# Mutations in a minibinder against adenylate kinase

The starting design was a 92-residue minibinder that laid its fifth strand alongside a strand of adenylate kinase from Pseudomonadota. All structures and binding outcomes described here came from computation, and none was measured.

Target sequence: MSQCVVAFTGISGVGKTTFLKKFAEQMVFQHITGGSLIAAAKNTALDGRDDLRYSNLDENQRLLIEGFALTRNSYAEVIIMDGHVVIDDGKRLTKIPSGVFKALGVTAMVHLEADPTRIAENRSEDTARSRPKYSTEILGQQQDTSRWHAHTIAEELRIGFNIVTHNDVAYLATLLEGTPSD

Starting design: MKEEIKKGPDSIVYIFKSDQGELVIEETKDYIELELYINGELVDEMVFSHKFLRKRGITPEEFLEETKEIARNIEDYGQFISRAFRVFARRR

This is the structural model for those sequences.
Amino acid sequence: MSQCVVAFTGISGVGKTTFLKKFAEQMVFQHITGGSLIAAAKNTALDGRDDLRYSNLDENQRLLIEGFALTRNSYAEVIIMDGHVVIDDGKRLTKIPSGVFKALGVTAMVHLEADPTRIAENRSEDTARSRPKYSTEILGQQQDTSRWHAHTIAEELRIGFNIVTHNDVAYLATLLEGTPSD
Amino acid sequence: MKEEIKKGPDSIVYIFKSDQGELVIEETKDYIELELYINGELVDEMVFSHKFLRKRGITPEEFLEETKEIARNIEDYGQFISRAFRVFARRR
């Protein structure tokens, strides 16, 4: 049985949670976040099993790889790795190297996109977070950067790349049901 | 082990707490979601659509009751989601 490991990406405010709630009506999948992988790695004693080939990655990237090895359900046909390809720390936008996605065994790259106006609205409605307010123009530029980096990762890994919007939930479900990993 | 139920407008959440962490089962109209928390952090999550449960010959009600029984009796919380998946998988 082959396993579809999807890097499900998109910038903050694009609505990944909303998309995945609708996707949950269509599929059986393991849902994994960067945070959950780091938590899993930190709550187990992985140091004695750490693979030295990853020693040149930063600590968070190493924890992601170790956490996935711990939590990956070998029997799940679809794994949704809910995350980012770029990280905004408020001062700069950092691209995650394709080697991280290769080590995680990603077999498909999906980028969720939305109108920058909608992204801005979603970010302003999230009162639980103290975040800078970016213009729709800047949000569009961040989404473009994220998209192109996701595409670059997919090219380097020789895997499929799909851009989806909130109208494409059923399309994605159908695509993943019919994708063999031979 | 403590068992807790939280009812919301669109879901019922069953929580099983021990010194190992928390097992969470969320029942909605359209899917069942299983979660594992250790030290307050979500470390694993699996989603089972009602559509796929029925396709495999198990009703959402049957799956829910079997996963609750697993949560009540499981010795190693780290094995919860894989044990629950075996309920789904054996209905081929």

Binder residues Glu45, Val47 and Ser49 formed backbone hydrogen bonds with target His31, Phe29 and Met27, respectively. Around this pairing, binder Val43 rested on the target helix carrying Ala39 and Ala40, binder Phe48, Phe52 and Phe88 gathered around target Val28, and binder Phe85 met Tyr75 in a target loop.

## Round 1: L42E and E45K

On binder strand 5, Leu42 only grazed target Ser36 and Ala39, while Glu45 made both backbone and side-chain contacts with target His31. The double mutant came out far ahead in the prediction and became the working design.

Glu42 remained peripheral. Lys45 kept the backbone pairing and packing with His31 but lost the additional hydrogen bond, and binder Ser49 and Lys51 gained contacts with target Gln26. Removing an exposed leucine or settling the strand may have helped, although the contacts do not fully explain so large a gain.

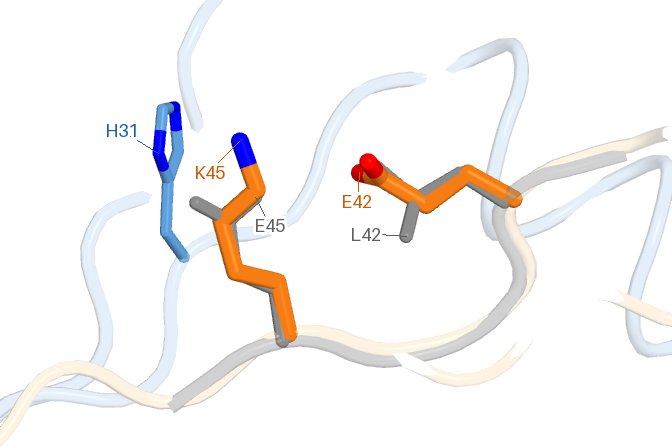
E45K and L42E are shown with target His31, with old side chains in gray, new ones in orange and target residues in blue. Here and below, any dashes link polar atoms that lie close in one sampled model; only those that persist from model to model count as bonds in the text.

## Round 2: Y31W and M46N

Binder Tyr31, on strand 4, lay against target Ala24, and Met46, on strand 5, against target Phe29 and Ala76. Replacing both was predicted to weaken binding greatly, and neither mutation was kept.

No reliable bound arrangement emerged. Asparagine may have been too short and polar for the hydrophobic patch, or tryptophan too bulky beside the target helix.

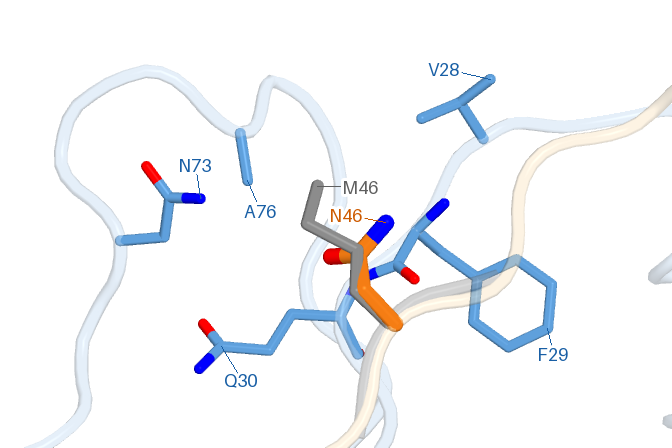
M46N is overlaid on the earlier pose near target Val28, Phe29 and Ala76.

## Round 3: I38K and F85R

Ile38, on binder strand 4, touched target Asn43, while Phe85, on helix 3, covered target Tyr75 and Ala76. The variant underperformed heavily in silico and was set aside.

Lys38 still reached Asn43, and Arg85 both packed against Tyr75 and hydrogen-bonded to its backbone. The Ala76 contact disappeared, as did that between binder Phe52 and target Glu177. The new bond perhaps could not repay the cost of putting charges at two hydrophobic positions.

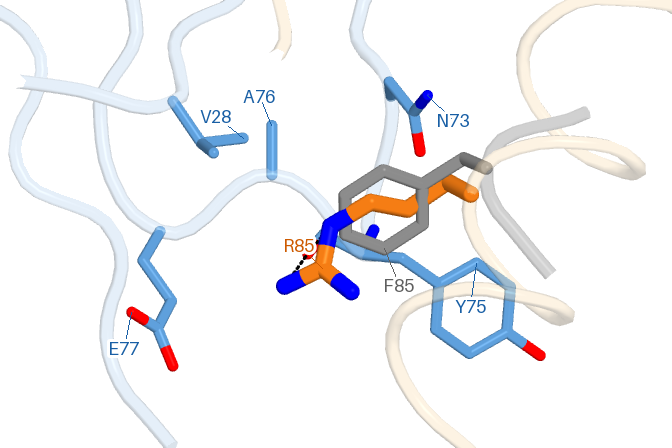
F85R is shown near target Asn73, Tyr75, Ala76 and Glu77.

## Round 4: R56K and D76K

Arg56, on binder helix 1, lightly touched target Glu77, and the binder loop residue Asp76 had no consistent target contact. With lysine at both sites, the design was expected to be a much weaker binder and was dropped.

The complex could not be modelled with confidence. Such sparse contacts do not explain the loss, which might reflect effects within the binder.

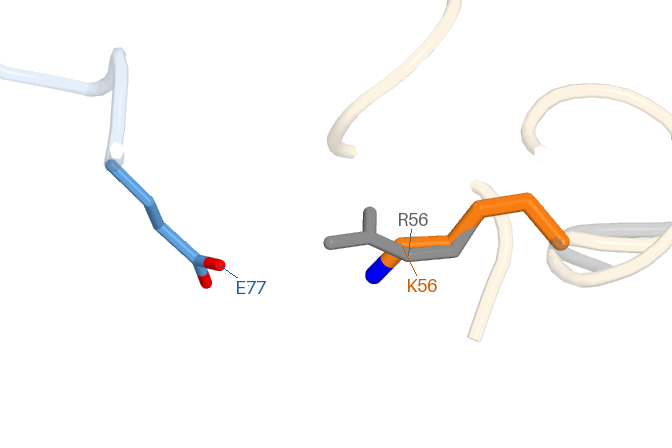
R56K is superimposed on the earlier pose beside target Glu77.

## Round 5: Y31W and M46Q

These mutations replaced binder Tyr31, next to target Ala24, and Met46, next to target Phe29 and Ala76. The pair came out far behind in the prediction, so the working design stood.

Its placement on the target was uncertain. Glutamine approaches methionine in length, suggesting that polarity could matter, but the tryptophan shared with round 2 could equally have been responsible.

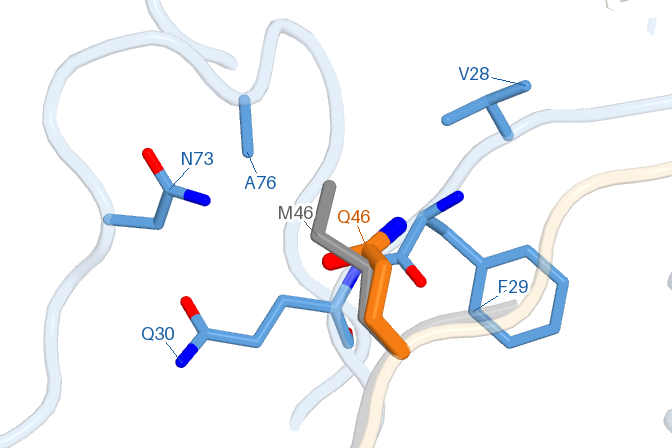
M46Q is overlaid on the earlier pose near target Phe29, Gln30 and Ala76.

## Round 6: V43I and D44N

On binder strand 5, Val43 sat against target Ala39 and Ala40, and Asp44 hydrogen-bonded to target Gln30. The mutations were predicted to strengthen binding, and both entered the working design.

Ile43 covered the same alanines. Asn44 kept the Gln30 bond and added others to target Asn73 and the Thr71 backbone. Unlike aspartate, asparagine can donate hydrogen bonds through its side chain. This, fuller packing by isoleucine, or both may account for the gain.

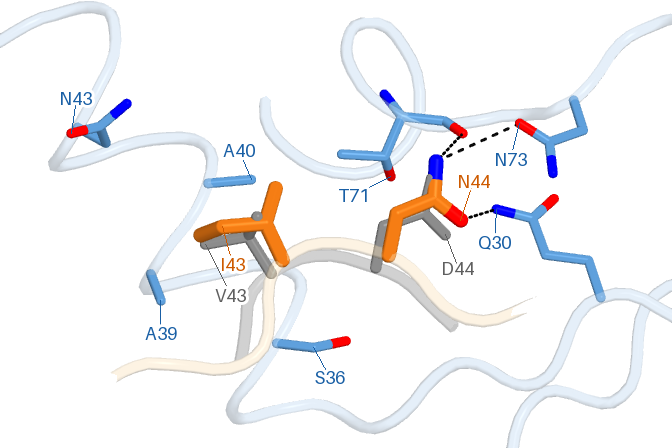
V43I and D44N appear with target Gln30, Ala39, Ala40, Thr71 and Asn73.

## Round 7: I43W and V47I

Binder Ile43 faced target Ala39 and Ala40, while Val47 touched target Ala24 and paired with Phe29. Enlarging both produced a variant that underperformed by a wide margin in silico and was discarded.

No dependable pose was obtained. Tryptophan plausibly crowded the target helix, though V47I was not tested separately.

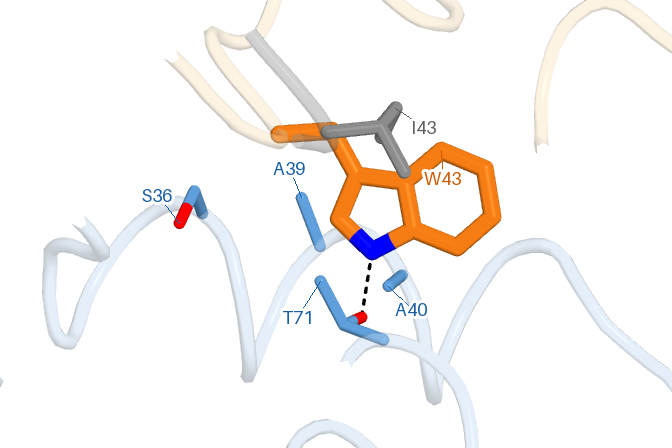
I43W is shown with target Ser36, Ala39, Ala40 and Thr71.

## Round 8: N39Y and S49N

The binder loop residue Asn39 brushed target Asn43. Ser49, on strand 5, nestled against target Glu25, Gln26 and Met27, hydrogen-bonding to the Met27 backbone. The prediction placed this variant far behind, and it was not retained.

Tyr39 stayed marginal, while Asn49 lost the Met27 bonds and only skimmed target Ala24 and Glu25. The binder shifted: its Asp30 and Tyr31 lost their contacts, Lys51 and Phe52 reached target Glu25, and Ser82 met target Asn73. Asparagine may have been too large for this end of the strand pairing.

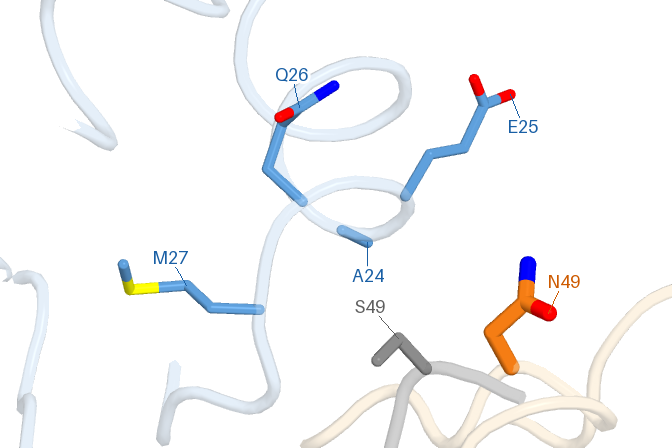
S49N appears beside target Ala24, Glu25, Gln26 and Met27.

## Round 9: Y31W and M46Q

The pair from round 5 was applied to the updated working design, where Tyr31 still touched target Ala24 and Met46 touched target Phe29 and Ala76. Binding was again predicted to weaken sharply, and the pair was dropped.

The pose was again unresolved, suggesting that the mutations at binder positions 43 and 44 could not offset the disturbance.

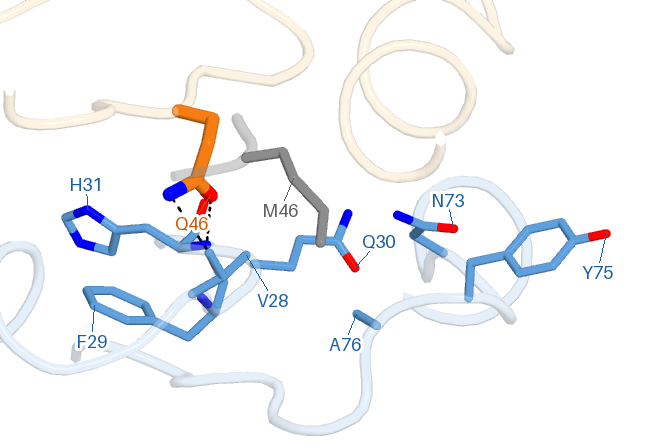
M46Q is shown among target Val28, Phe29, Gln30 and Ala76.

## Round 10: N44L and F85D

Binder Asn44 hydrogen-bonded to target Gln30, Thr71 and Asn73, and Phe85 leaned on target Tyr75. The mutant was expected to be a far weaker binder and was not carried forward.

It had no trustworthy bound model. Leucine cannot form side-chain hydrogen bonds, and aspartate offers an aromatic ring little packing surface, so either could have contributed.

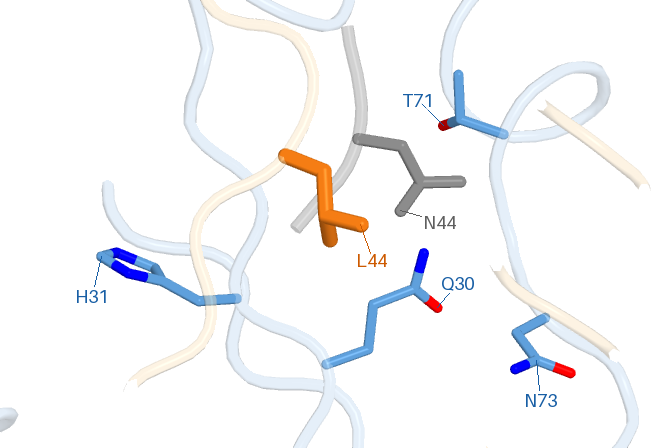
N44L appears with target Gln30, His31, Thr71 and Asn73.

## Round 11: D30I, Y31Q, S49Q and F85R

The binder loop residue Asp30 lay against the similarly charged target Glu25. Binder Tyr31, Ser49 and Phe85 contacted target Ala24, the Glu25 to Met27 segment and Tyr75, respectively. This combination fell far behind in the prediction, leaving the working design unchanged.

No clear pose emerged. Any relief of charge repulsion was apparently outweighed, possibly by bulk at position 49 or charge at 85.

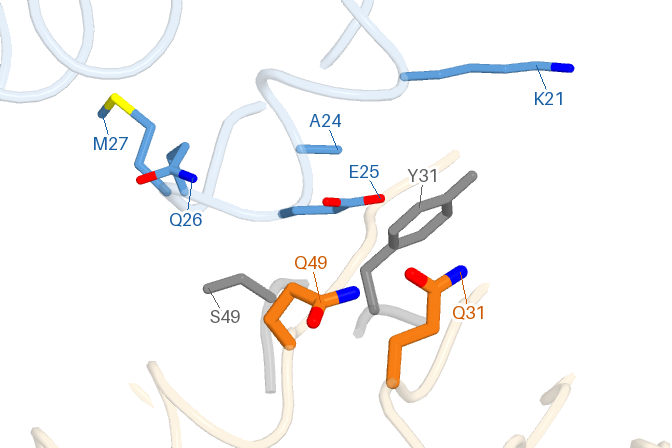
S49Q and Y31Q are shown near target Lys21, Ala24, Glu25 and Met27.

## Round 12: N39V, F48I, S49T and F85I

Binder Asn39 grazed target Asn43, Phe48 covered target Val28, Ser49 bonded to target Met27, and Phe85 met target Tyr75. The variant underperformed severely in silico and was discarded.

Its binding mode was indeterminate. All the new side chains branch close to the backbone, which may have crowded position 49 and shortened the reach at 48 and 85.

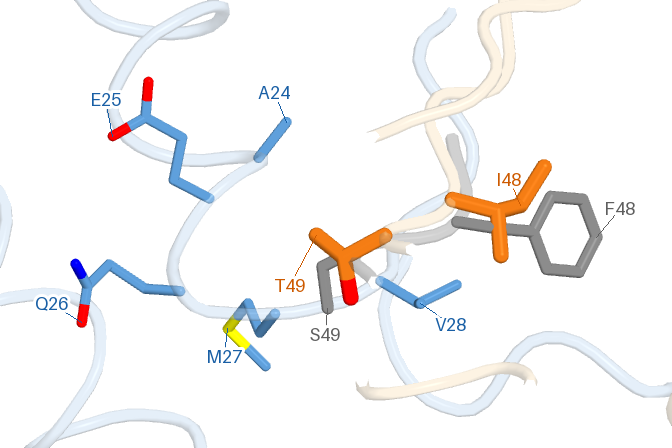
S49T and F48I appear along target residues Ala24 to Val28.

## Round 13: I43N and V47Q

Binder Ile43 made hydrophobic contact with target Ala39 and Ala40, as Val47 did with target Ala24 and Phe29. The two amides were predicted to weaken binding greatly and were not adopted.

The binder could not be placed reliably. Polar groups on these nonpolar surfaces would probably shed water without finding replacement hydrogen bonds.

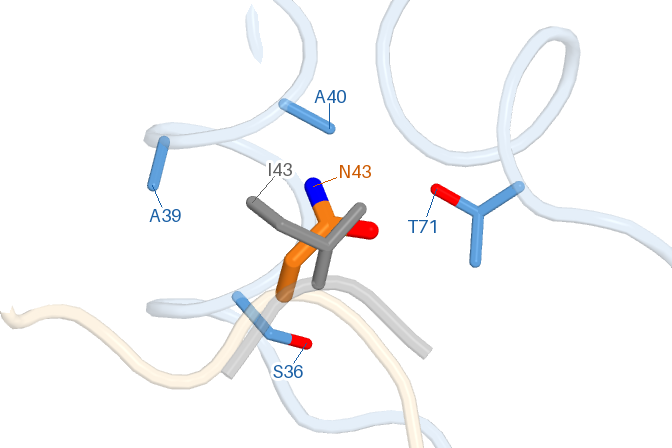
I43N is shown with target Ser36, Ala39, Ala40 and Thr71.

## Round 14: D19E, M46F, F52K and F85L

The binder loop residue Asp19 had no stable target contact. Met46 touched target Phe29 and Ala76, and Phe85 touched target Tyr75. Phe52, on helix 1, lay against target Gln26, Met27, Val28 and Glu177. This variant outperformed the working design in silico and replaced it.

Phe46 extended its packing to target Val28 and Gln30, and Leu85 reached target Asn73, Tyr75 and Ala76. Lys52 retained Met27 and Val28 while forming a salt bridge with Glu177, and Glu19 remained uninvolved. Binder Glu41 and Ser82 gained hydrogen bonds to target Asn43 and Asn73. Broader packing and charge pairing may both have helped, but no mutation was isolated.

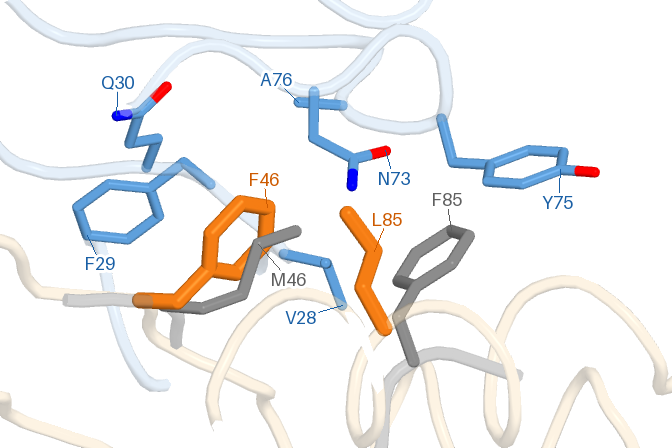
M46F and F85L appear with target Val28, Phe29, Gln30, Asn73, Tyr75 and Ala76.

## Round 15: V47Y and A89H

Binder Val47 contacted target Ala24 and Phe29, and Ala89, on helix 3, touched target Tyr75. The variant came out about level in the prediction, and the working design was retained.

Tyr47 preserved the strand pairing and also reached target His31, while His89 hydrogen-bonded to the Tyr75 backbone. Binder Glu41 lost its bond to target Asn43, and Leu85 left target Ala76, so gains and losses may have cancelled.

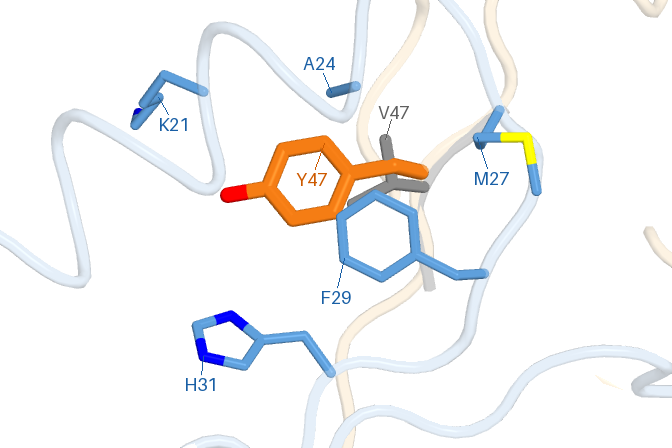
V47Y is shown near target Ala24, Phe29 and His31.

## Round 16: I43V and S49T

Binder Ile43 rested on target Ala39 and Ala40, and Ser49 held the target Met27 backbone. The mutant was expected to bind far more weakly and was set aside.

No convincing pose was found. Because earlier designs accommodated Val43, the extra methyl group of Thr49 is the likelier cause, though it was not tested alone.

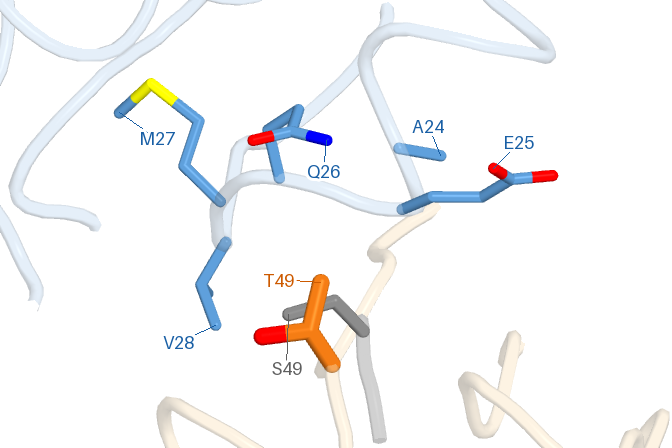
S49T appears beside target Glu25, Gln26, Met27 and Val28.

## The final design and the target's preferences

The round 14 design was the best overall, with a confidently modelled interface, and it far outperformed the start in silico. It carried D19E, L42E, V43I, D44N, E45K, M46F, F52K and F85L.

Final design: MKEEIKKGPDSIVYIFKSEQGELVIEETKDYIELELYINGEEINKFVFSHKKLRKRGITPEEFLEETKEIARNIEDYGQFISRALRVFARRR

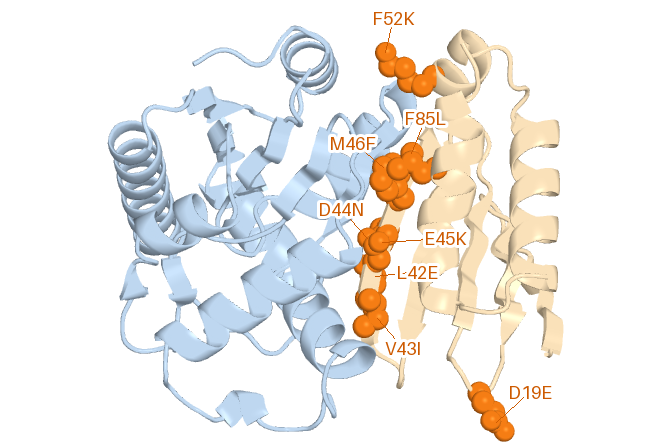
The final complex is shown with the target in pale blue, the binder in pale orange and mutated side chains as orange spheres.

The predictions favor a binder strand whose positions 45, 47 and 49 pair with target His31, Phe29 and Met27. Around it they favor hydrophobic side chains: isoleucine at 43 against target Ala39 and Ala40, phenylalanine at 46, 48 and 88 around target Val28, valine or possibly tyrosine at 47, and leucine or phenylalanine at 85 against target Tyr75. The favored polar partners are asparagine at 44 near target Gln30 and lysine at 52 opposite target Glu177.

Since mutations were always combined, the choices to avoid are inferred. The predictions disfavored variants with anything larger than serine at binder position 49, amides at 43, 46 or 47, charge at 85, or tryptophan at 31 or 43.